# Fitting a minibinder to a plasmid stabilization protein

The starting design is an 85-residue minibinder that lays three strands against a plasmid stabilization system protein from Cyanobacteriota. All structures and outcomes here are computed rather than measured, so the predicted effects on binding may be mistaken.

Target sequence: MKVNLGKSLSEELLKMTYKIKISEEAELDLDDAYQWYESQVNQLGSELIRVVDQNLALIQQNPLAYPIIYNNVRRKLLPRFPYGLFYVIHDDIIFILAFFHVKRDPQQWKKRF

Starting design: MSEKIKDLLIFLQAVTLEPDPKDPNYVRVKFFFRAYILLKSGRLRFISQDGEPILIPIKELTKKVVLRKINEAAKKEVEEKIEKE

Predicted starting complex, target first:
């Protein structure tokens, strides 16, 4: 949990203007990946989720830092896991649209956007 | 914890402190959080939302108290949302 309270917390909140929302489809993507890794090794799905959250925080801190890969959709690749977080920015909201394996066929995932 | 929930992780995205307009002895704590919920069914749920603002007396205002109360409030909100589903 990344929290600074009091006066310095107020200064940090001014820098964190974006809120993250996740689509139902992306939630199901995360669940599918979680189930697969957890079925392979106990706690590995939990580790995936921790890495996902760390990378959501990185996107939140600098949403324009990661490349546009299709129309206005950006992708951040995860370390350690061969997946990407796909997102768009609308006003002050970052919408997580998908969580796909890096080898997934672009013809299949571009239809989601 | 709700009987439907096997495990719950809560991450705090934002916190704002402001004076309570109704009582100057209180601070309103506004927060936004993410929650990852493992249901006993095996399904993973994700919730990202504003929390209901918390009132904390100024005399008790410390980092430890704010974080504890946010965590308690967020857990309660998640459990209530999951129970409705």
């Amino acid at each position: 949990m990344k929290v600074n309270l009091g006066k310095s917390l107020s200064e940090e909140l001014l820098k964190m203007t974006y809120k993250i929302k996740i689509s139902e489809e992306a939630e199901l993507d995360l669940d599918d990946a979680y189930q697969w890794y957890e079925s392979q090794v106990n706690q590995l799905g939990s580790e995936l989720i921790r890495v996902v959250d760390q990378n959501l925080a990185l996107i939140q801190q600098n949403p324009l830092a990661y490349p546009i890969i299709y129309n206005n959709v950006r992708r951040k690749l995860l370390p350690r896991f061969p997946y990407g977080l796909f997102y768009v920015i609308h006003d002050d909201i970052i919408f997580i649209l998908a969580f796909f394996h890096v080898k997934r066929d672009p013809q299949q995932w571009k239809k989601r956007f | 914890m709700s009987e439907k929930i096997k495990d719950l992780l809560i991450f705090l995205q934002a916190v704002t402190l402001e004076p309570d307009p109704k009582d100057p002895n209180y601070v309103r704590v506004k927060f936004f959080f993410r929650a990852y919920i493992l249901l006993k069914s095996g399904r993973l749920r994700f919730i990202s939302q504003d929390g209901e603002p918390i009132l904390i007396p100024i005399k008790e205002l410390t980092k430890k108290v704010v974080l504890r109360k946010i965590n308690e409030a967020a857990k309660k909100e998640v459990e209530e949302k999951i129970e409705k589903e």

The binder's first strand reaches target L13, D53 and Q60. Its second meets target K19, Y34, I49, D53 and L56, and its third runs past the acidic target residues E27 and D31. Each mutant is made from the running best, initially this design, and compared with it. Residues belong to the binder unless marked as the target's.

## The first and second strands

Problem: What does R34D, a charge reversal on the second strand, do?

Solution: It scores far below the starting design, which stays the running best. R34 forms a salt bridge with target D53 and rests against target L56, whereas the mutant cannot be placed reliably. Aspartate is shorter and would probably repel the target's acid.

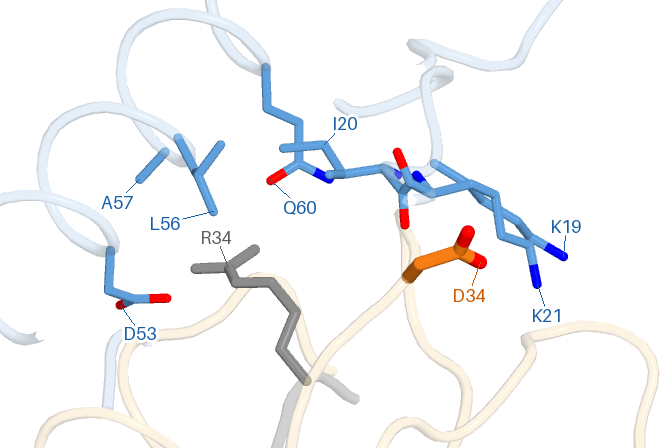
R34D laid onto the earlier pose, with the old side chain gray, the new one orange and target residues, including D53 and L56, blue. Throughout, dashed lines are the polar contacts of just the one model drawn; the discussion ignores those that don't recur across predictions.

Problem: How do Q13D on the first strand and L67T in the helix fare together?

Solution: The pair is predicted to be very helpful and is carried forward. D13 keeps the hydrogen bond that glutamine makes to target Q60, adds one to the backbone of target I20 and touches target K19. The backbone of L12 also gains a hydrogen bond to target K15. Neither residue at position 67 has a lasting target contact, so the short, hydrogen-bond-accepting aspartate is a plausible explanation, but neither replacement is tested alone.

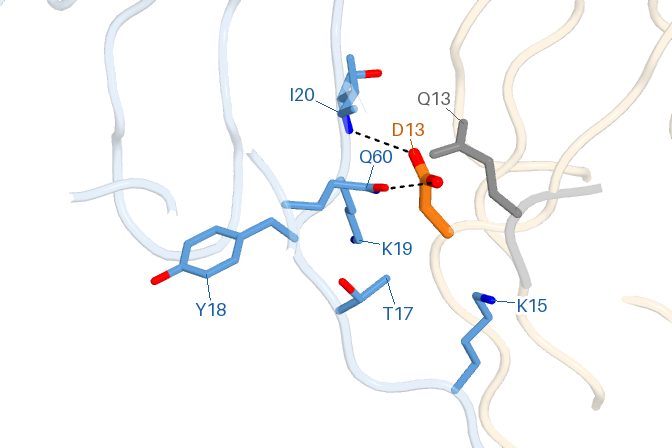
Q13D beside target K15, K19, I20 and Q60.

## Across the face of the sheet

Problem: What follows from F46N and S48Y, both on the third strand?

Solution: This mutant scores far below the running best. F46 lies against target I22, E27 and L30, with a backbone hydrogen bond to that glutamate, while S48 hydrogen-bonds to the backbone of target I20. No dependable pose remains after the change. Asparagine may leave a nonpolar patch uncovered, tyrosine may crowd the target's backbone, or both.

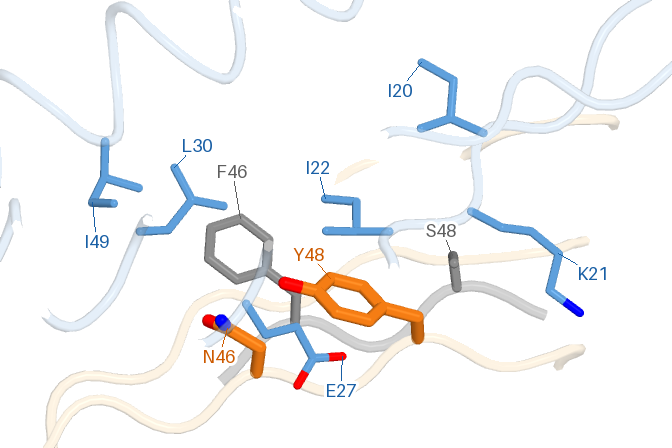
F46N and S48Y near target I20, I22, E27 and L30.

Problem: What is the effect of L38Y on the second strand?

Solution: It is predicted to be very harmful. L38 nestles against target Y34, but with tyrosine the binder's placement becomes uncertain. A longer, rigid ring with a polar tip may not fit where leucine does.

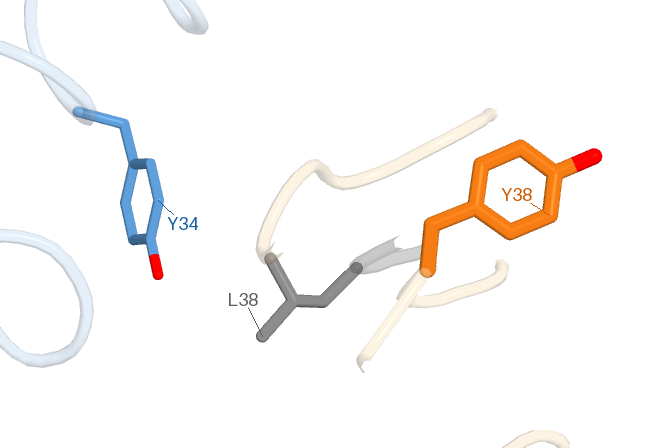
L38Y laid onto the earlier pose, beside target Y34.

Problem: F32Y adds a hydroxyl to a second-strand ring. Where does it rank?

Solution: It scores far below the running best. F32 lies against target K19 and K21, whereas Y32 meets target Q60 in a shifted pose. D13 loses its hydrogen bonds to target I20 and Q60, and L12 its bond to target K15. The lysines' hydrocarbon stems probably suit a plain ring, and accommodating the hydroxyl may displace the first strand.

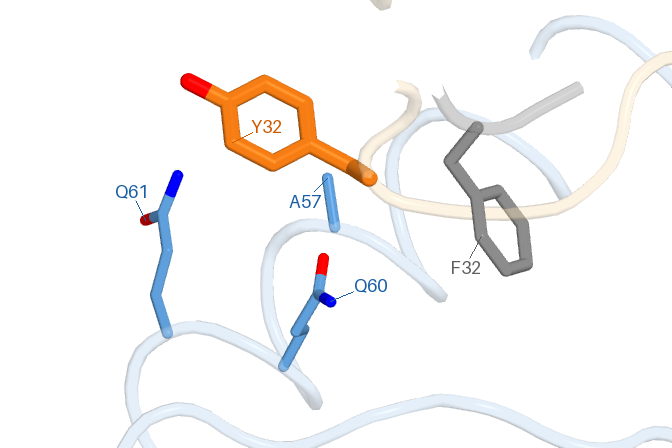
F32Y near target A57, Q60 and Q61, with the old binder laid onto the new pose.

Problem: What happens when the third strand takes R43Y and R45N?

Solution: Together they are predicted to be very harmful. R43 forms a salt bridge with target D31, and R45 with target E27; without them, the binder finds no convincing position. Neutral side chains presumably complement this acidic helix poorly, though each replacement's share is unknown.

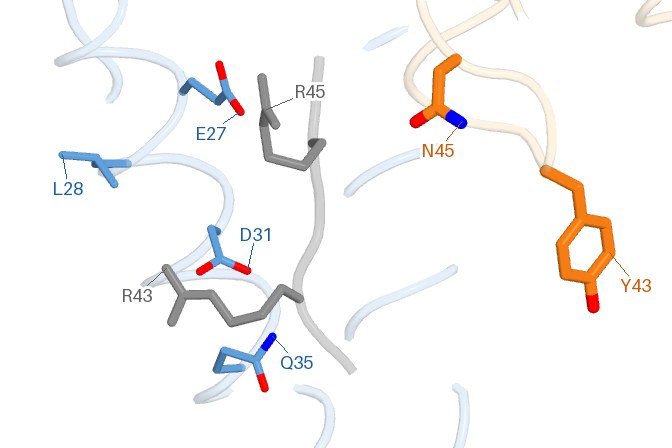
R43Y and R45N laid onto the earlier pose, near target E27, L28, D31 and Q35.

## The target's N-terminal stretch and the area around its D53

Problem: Does L61V, in a binder loop, change anything?

Solution: Yes, the mutant scores below the running best. L61 touches target L9, but valine keeps no regular contact, and the backbone bond from L12 to target K15 disappears. Being a carbon shorter, valine may simply not reach.

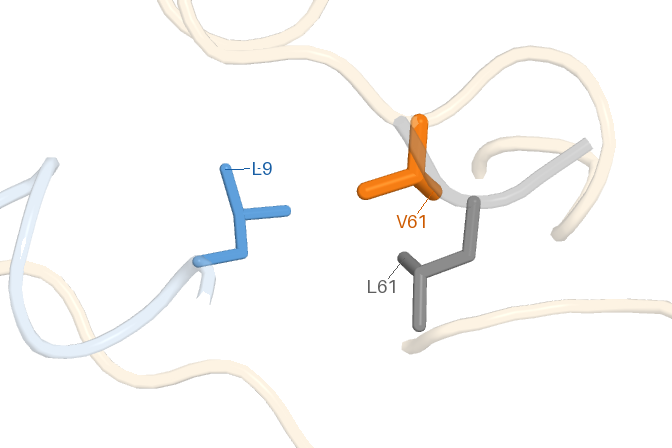
L61V beside target L9.

Problem: How does R34N, a neutral polar replacement on the second strand, compare?

Solution: It scores far below the running best. There, R34 touches target I20 and pairs with target D53; the asparagine mutant has no trustworthy pose. Repulsion alone therefore seems insufficient to explain R34D, and losing arginine's reach or positive charge probably matters too.

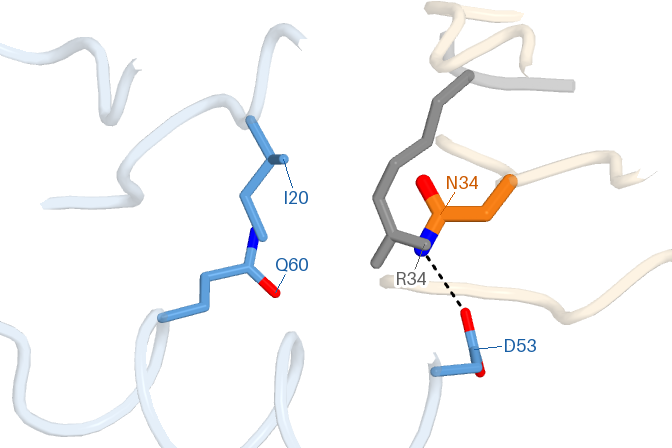
R34N near target I20, D53 and Q60.

Problem: What comes of placing a large ring in the helix with K63W?

Solution: The replacement is predicted to be harmless, scoring about level with the running best, and is not kept. Lysine touches target L13, while tryptophan settles against target L5 and L9. Meanwhile Y36 loses contact with target I49, and V66 with target L13, so gains and losses may cancel.

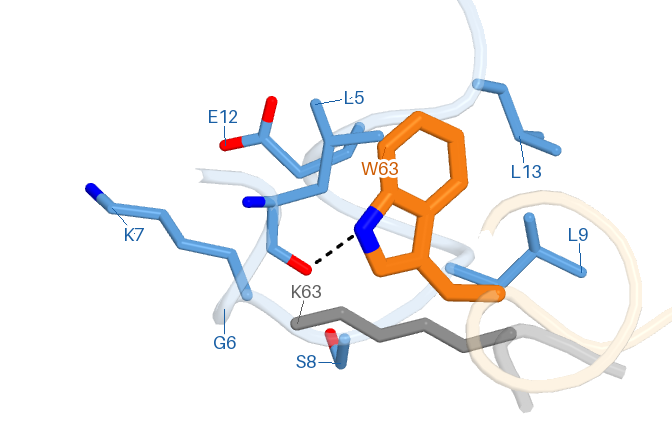
K63W near target L5, L9 and L13.

Problem: L12I and L17I exchange first-strand leucines for their isomer. What results?

Solution: The pair is predicted to be harmful. L12 bonds through its backbone to target K15, and L17 touches target S10 and L13, but neither isoleucine holds a contact. K63 and V66 also part from target L13. Branching closer to the backbone may disturb the fit, at either position or both.

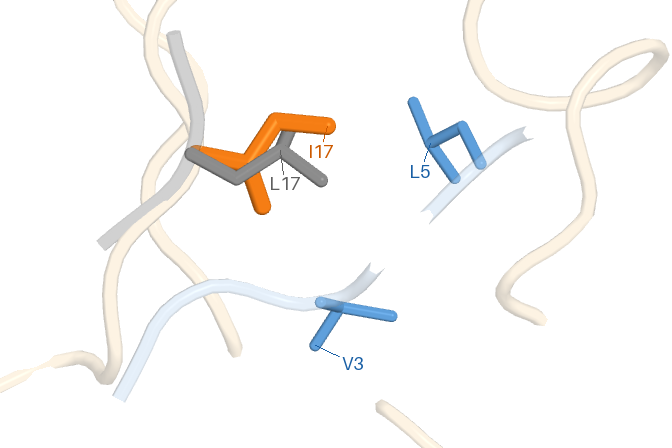
L17I near target V3 and L5, with the old binder laid onto the new pose.

Problem: What about a hydrophobic replacement on the second strand, R34L?

Solution: Leucine scores far below arginine here. The contact with target I20 and salt bridge to target D53 give way to an unresolved pose. Taken with aspartate and asparagine, this suggests that the site favors length and positive charge together.

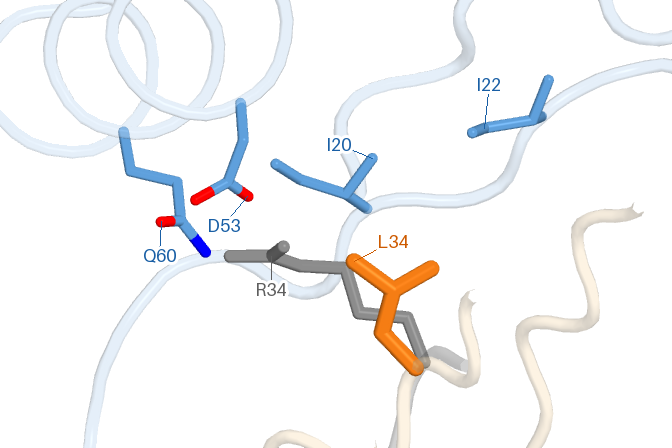
R34L laid onto the earlier pose, near target I20, I22, D53 and Q60.

## The third strand and the target's acidic helix

Problem: How does F46K on the third strand combine with K63L in the helix?

Solution: The combination is predicted to be very harmful. In the running best, F46 covers target I22, E27 and L30, and K63 touches target L13; the mutant cannot be positioned with any certainty. Both mutants lacking F46 fare badly, which suggests its nonpolar ring matters, but each carries another replacement.

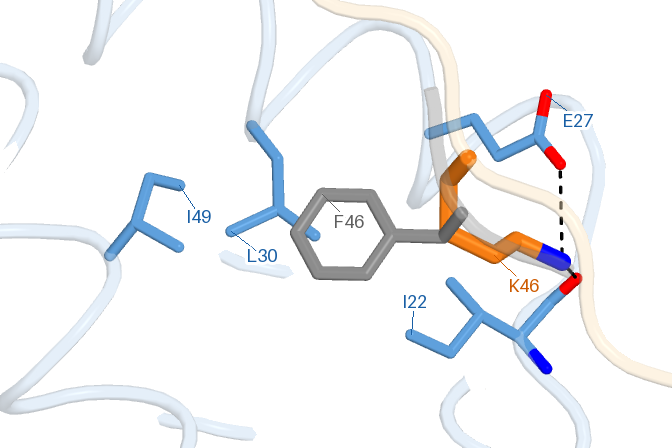
F46K near target I22, E27, L30 and I49.

Problem: Where does the third-strand replacement S48I rank on its own?

Solution: It scores far below the running best. Serine hydrogen-bonds to the backbone of target I20, and the isoleucine mutant yields no reliable arrangement. Isoleucine has no hydroxyl, and its branched bulk probably fits poorly so near the target's strand.

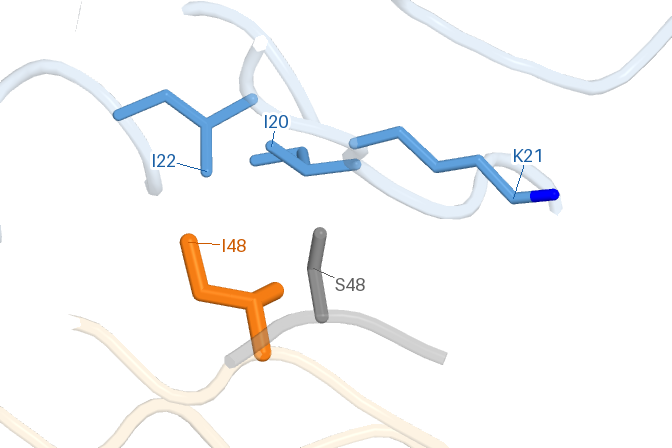
S48I beside target I20, K21 and I22.

Problem: What does reversing a third-strand charge with R43E do?

Solution: It is predicted to be very harmful. The salt bridge to target D31 goes, and glutamate only grazes target Q35. R45 also loses its bridge to target E27 and L12 its bond to target K15, although K63 gains contact with target L9. Repulsion from the acidic helix is the likely cause.

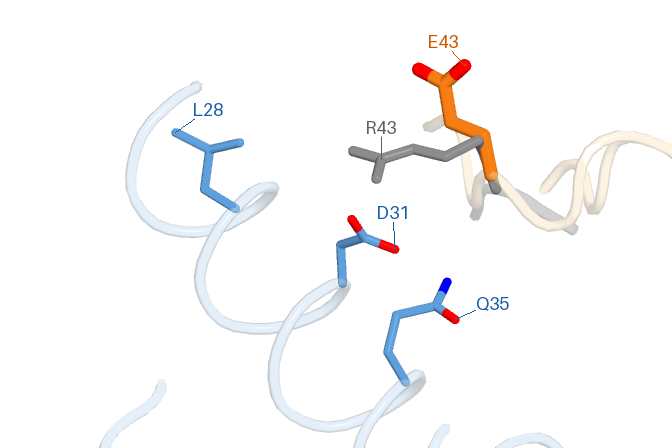
R43E near target L28, D31 and Q35.

## Positions along the three strands

Problem: What is the effect of L9K on the binder's first strand?

Solution: The mutant scores above the running best and takes its place. Neither leucine nor lysine contacts the target consistently, so the contacts do not explain the gain.

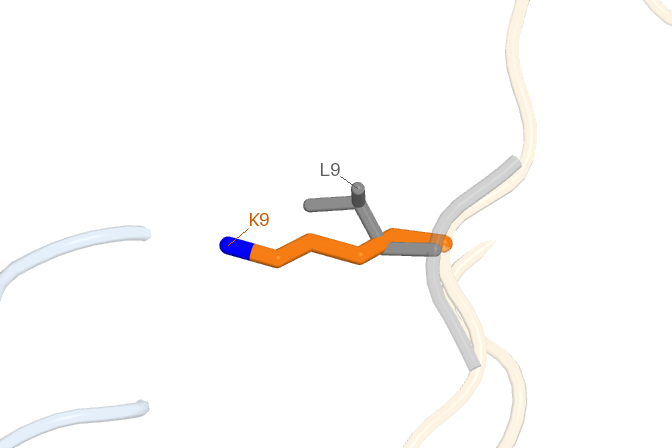
L9K, with no target residue close enough to be drawn.

Problem: Y36R trades a second-strand ring for a positive charge. How does it fare?

Solution: It is predicted to be helpful and joins the running best. Y36 touches and hydrogen-bonds to target D53, while R36 forms a salt bridge with it and also lies against target I49. R34 gives up its own bridge to that aspartate. Target D53 thus seems to favor a positive partner, which position 36 may be better placed to supply.

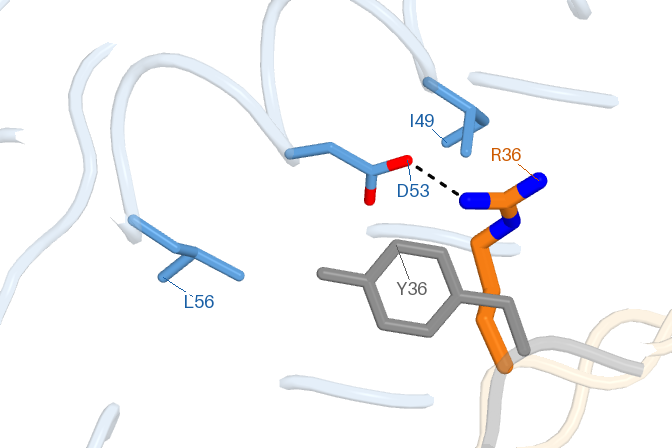
Y36R beside target I49, D53 and L56.

Problem: What happens with lysine on the third strand, in S48K?

Solution: This mutant scores far below the running best. Lysine keeps serine's contact with target K21 but not its hydrogen bond to the backbone of target I20. L12 and V15 also lose their backbone bonds to target K15, and T16 leaves target L14. As with isoleucine, and possibly tyrosine, a larger side chain seems unable to stand in for serine's close-set hydroxyl.

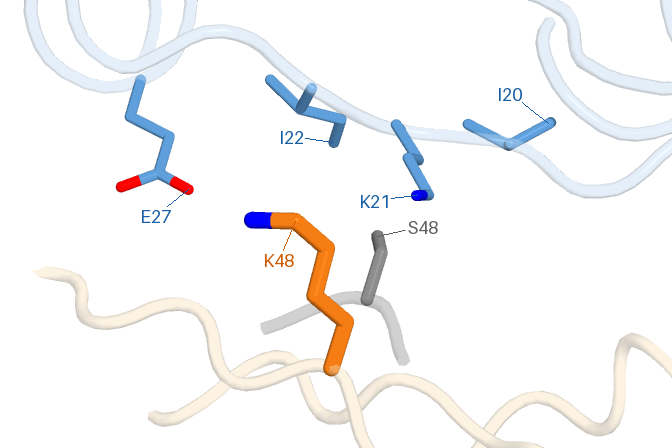
S48K near target I20, K21, I22 and E27.

## The whole interface

The best design overall carries L9K, Q13D, Y36R and L67T, and scores far above the start.

Final design: MSEKIKDLKIFLDAVTLEPDPKDPNYVRVKFFFRARILLKSGRLRFISQDGEPILIPIKELTKKVVTRKINEAAKKEVEEKIEKE

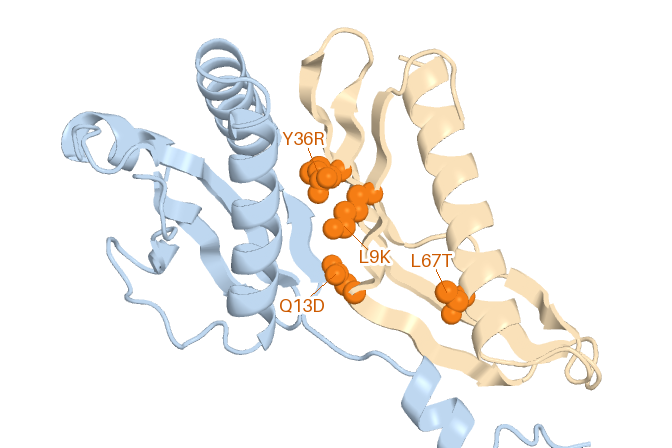
The final complex, with the target pale blue, the binder pale orange and side chains that differ from the start as orange spheres.

The predictions favor long, positive side chains facing the target's acids: R43 and R45 at target E27 and D31, and R36 at target D53. Arginine is also preferred at position 34, where it ends up against target I20, though its alternatives are tested only alongside Y36. At the backbone of target I20, they favor small hydrogen-bonding residues: S48 and probably D13, which arrives together with L67T.

Around these, the modelled interface relies on closely fitted nonpolar groups: F32 at target K19 and K21, L38 at target Y34, L61 at target L9, and probably F46 at target I22 and L30. Leucines at 12 and 17 are preferred to a pair of isoleucines, while position 63 tolerates tryptophan. The predictions argue against acids facing target D31 or D53, larger residues at 48, tyrosine at 32 or 38, and shortening L61.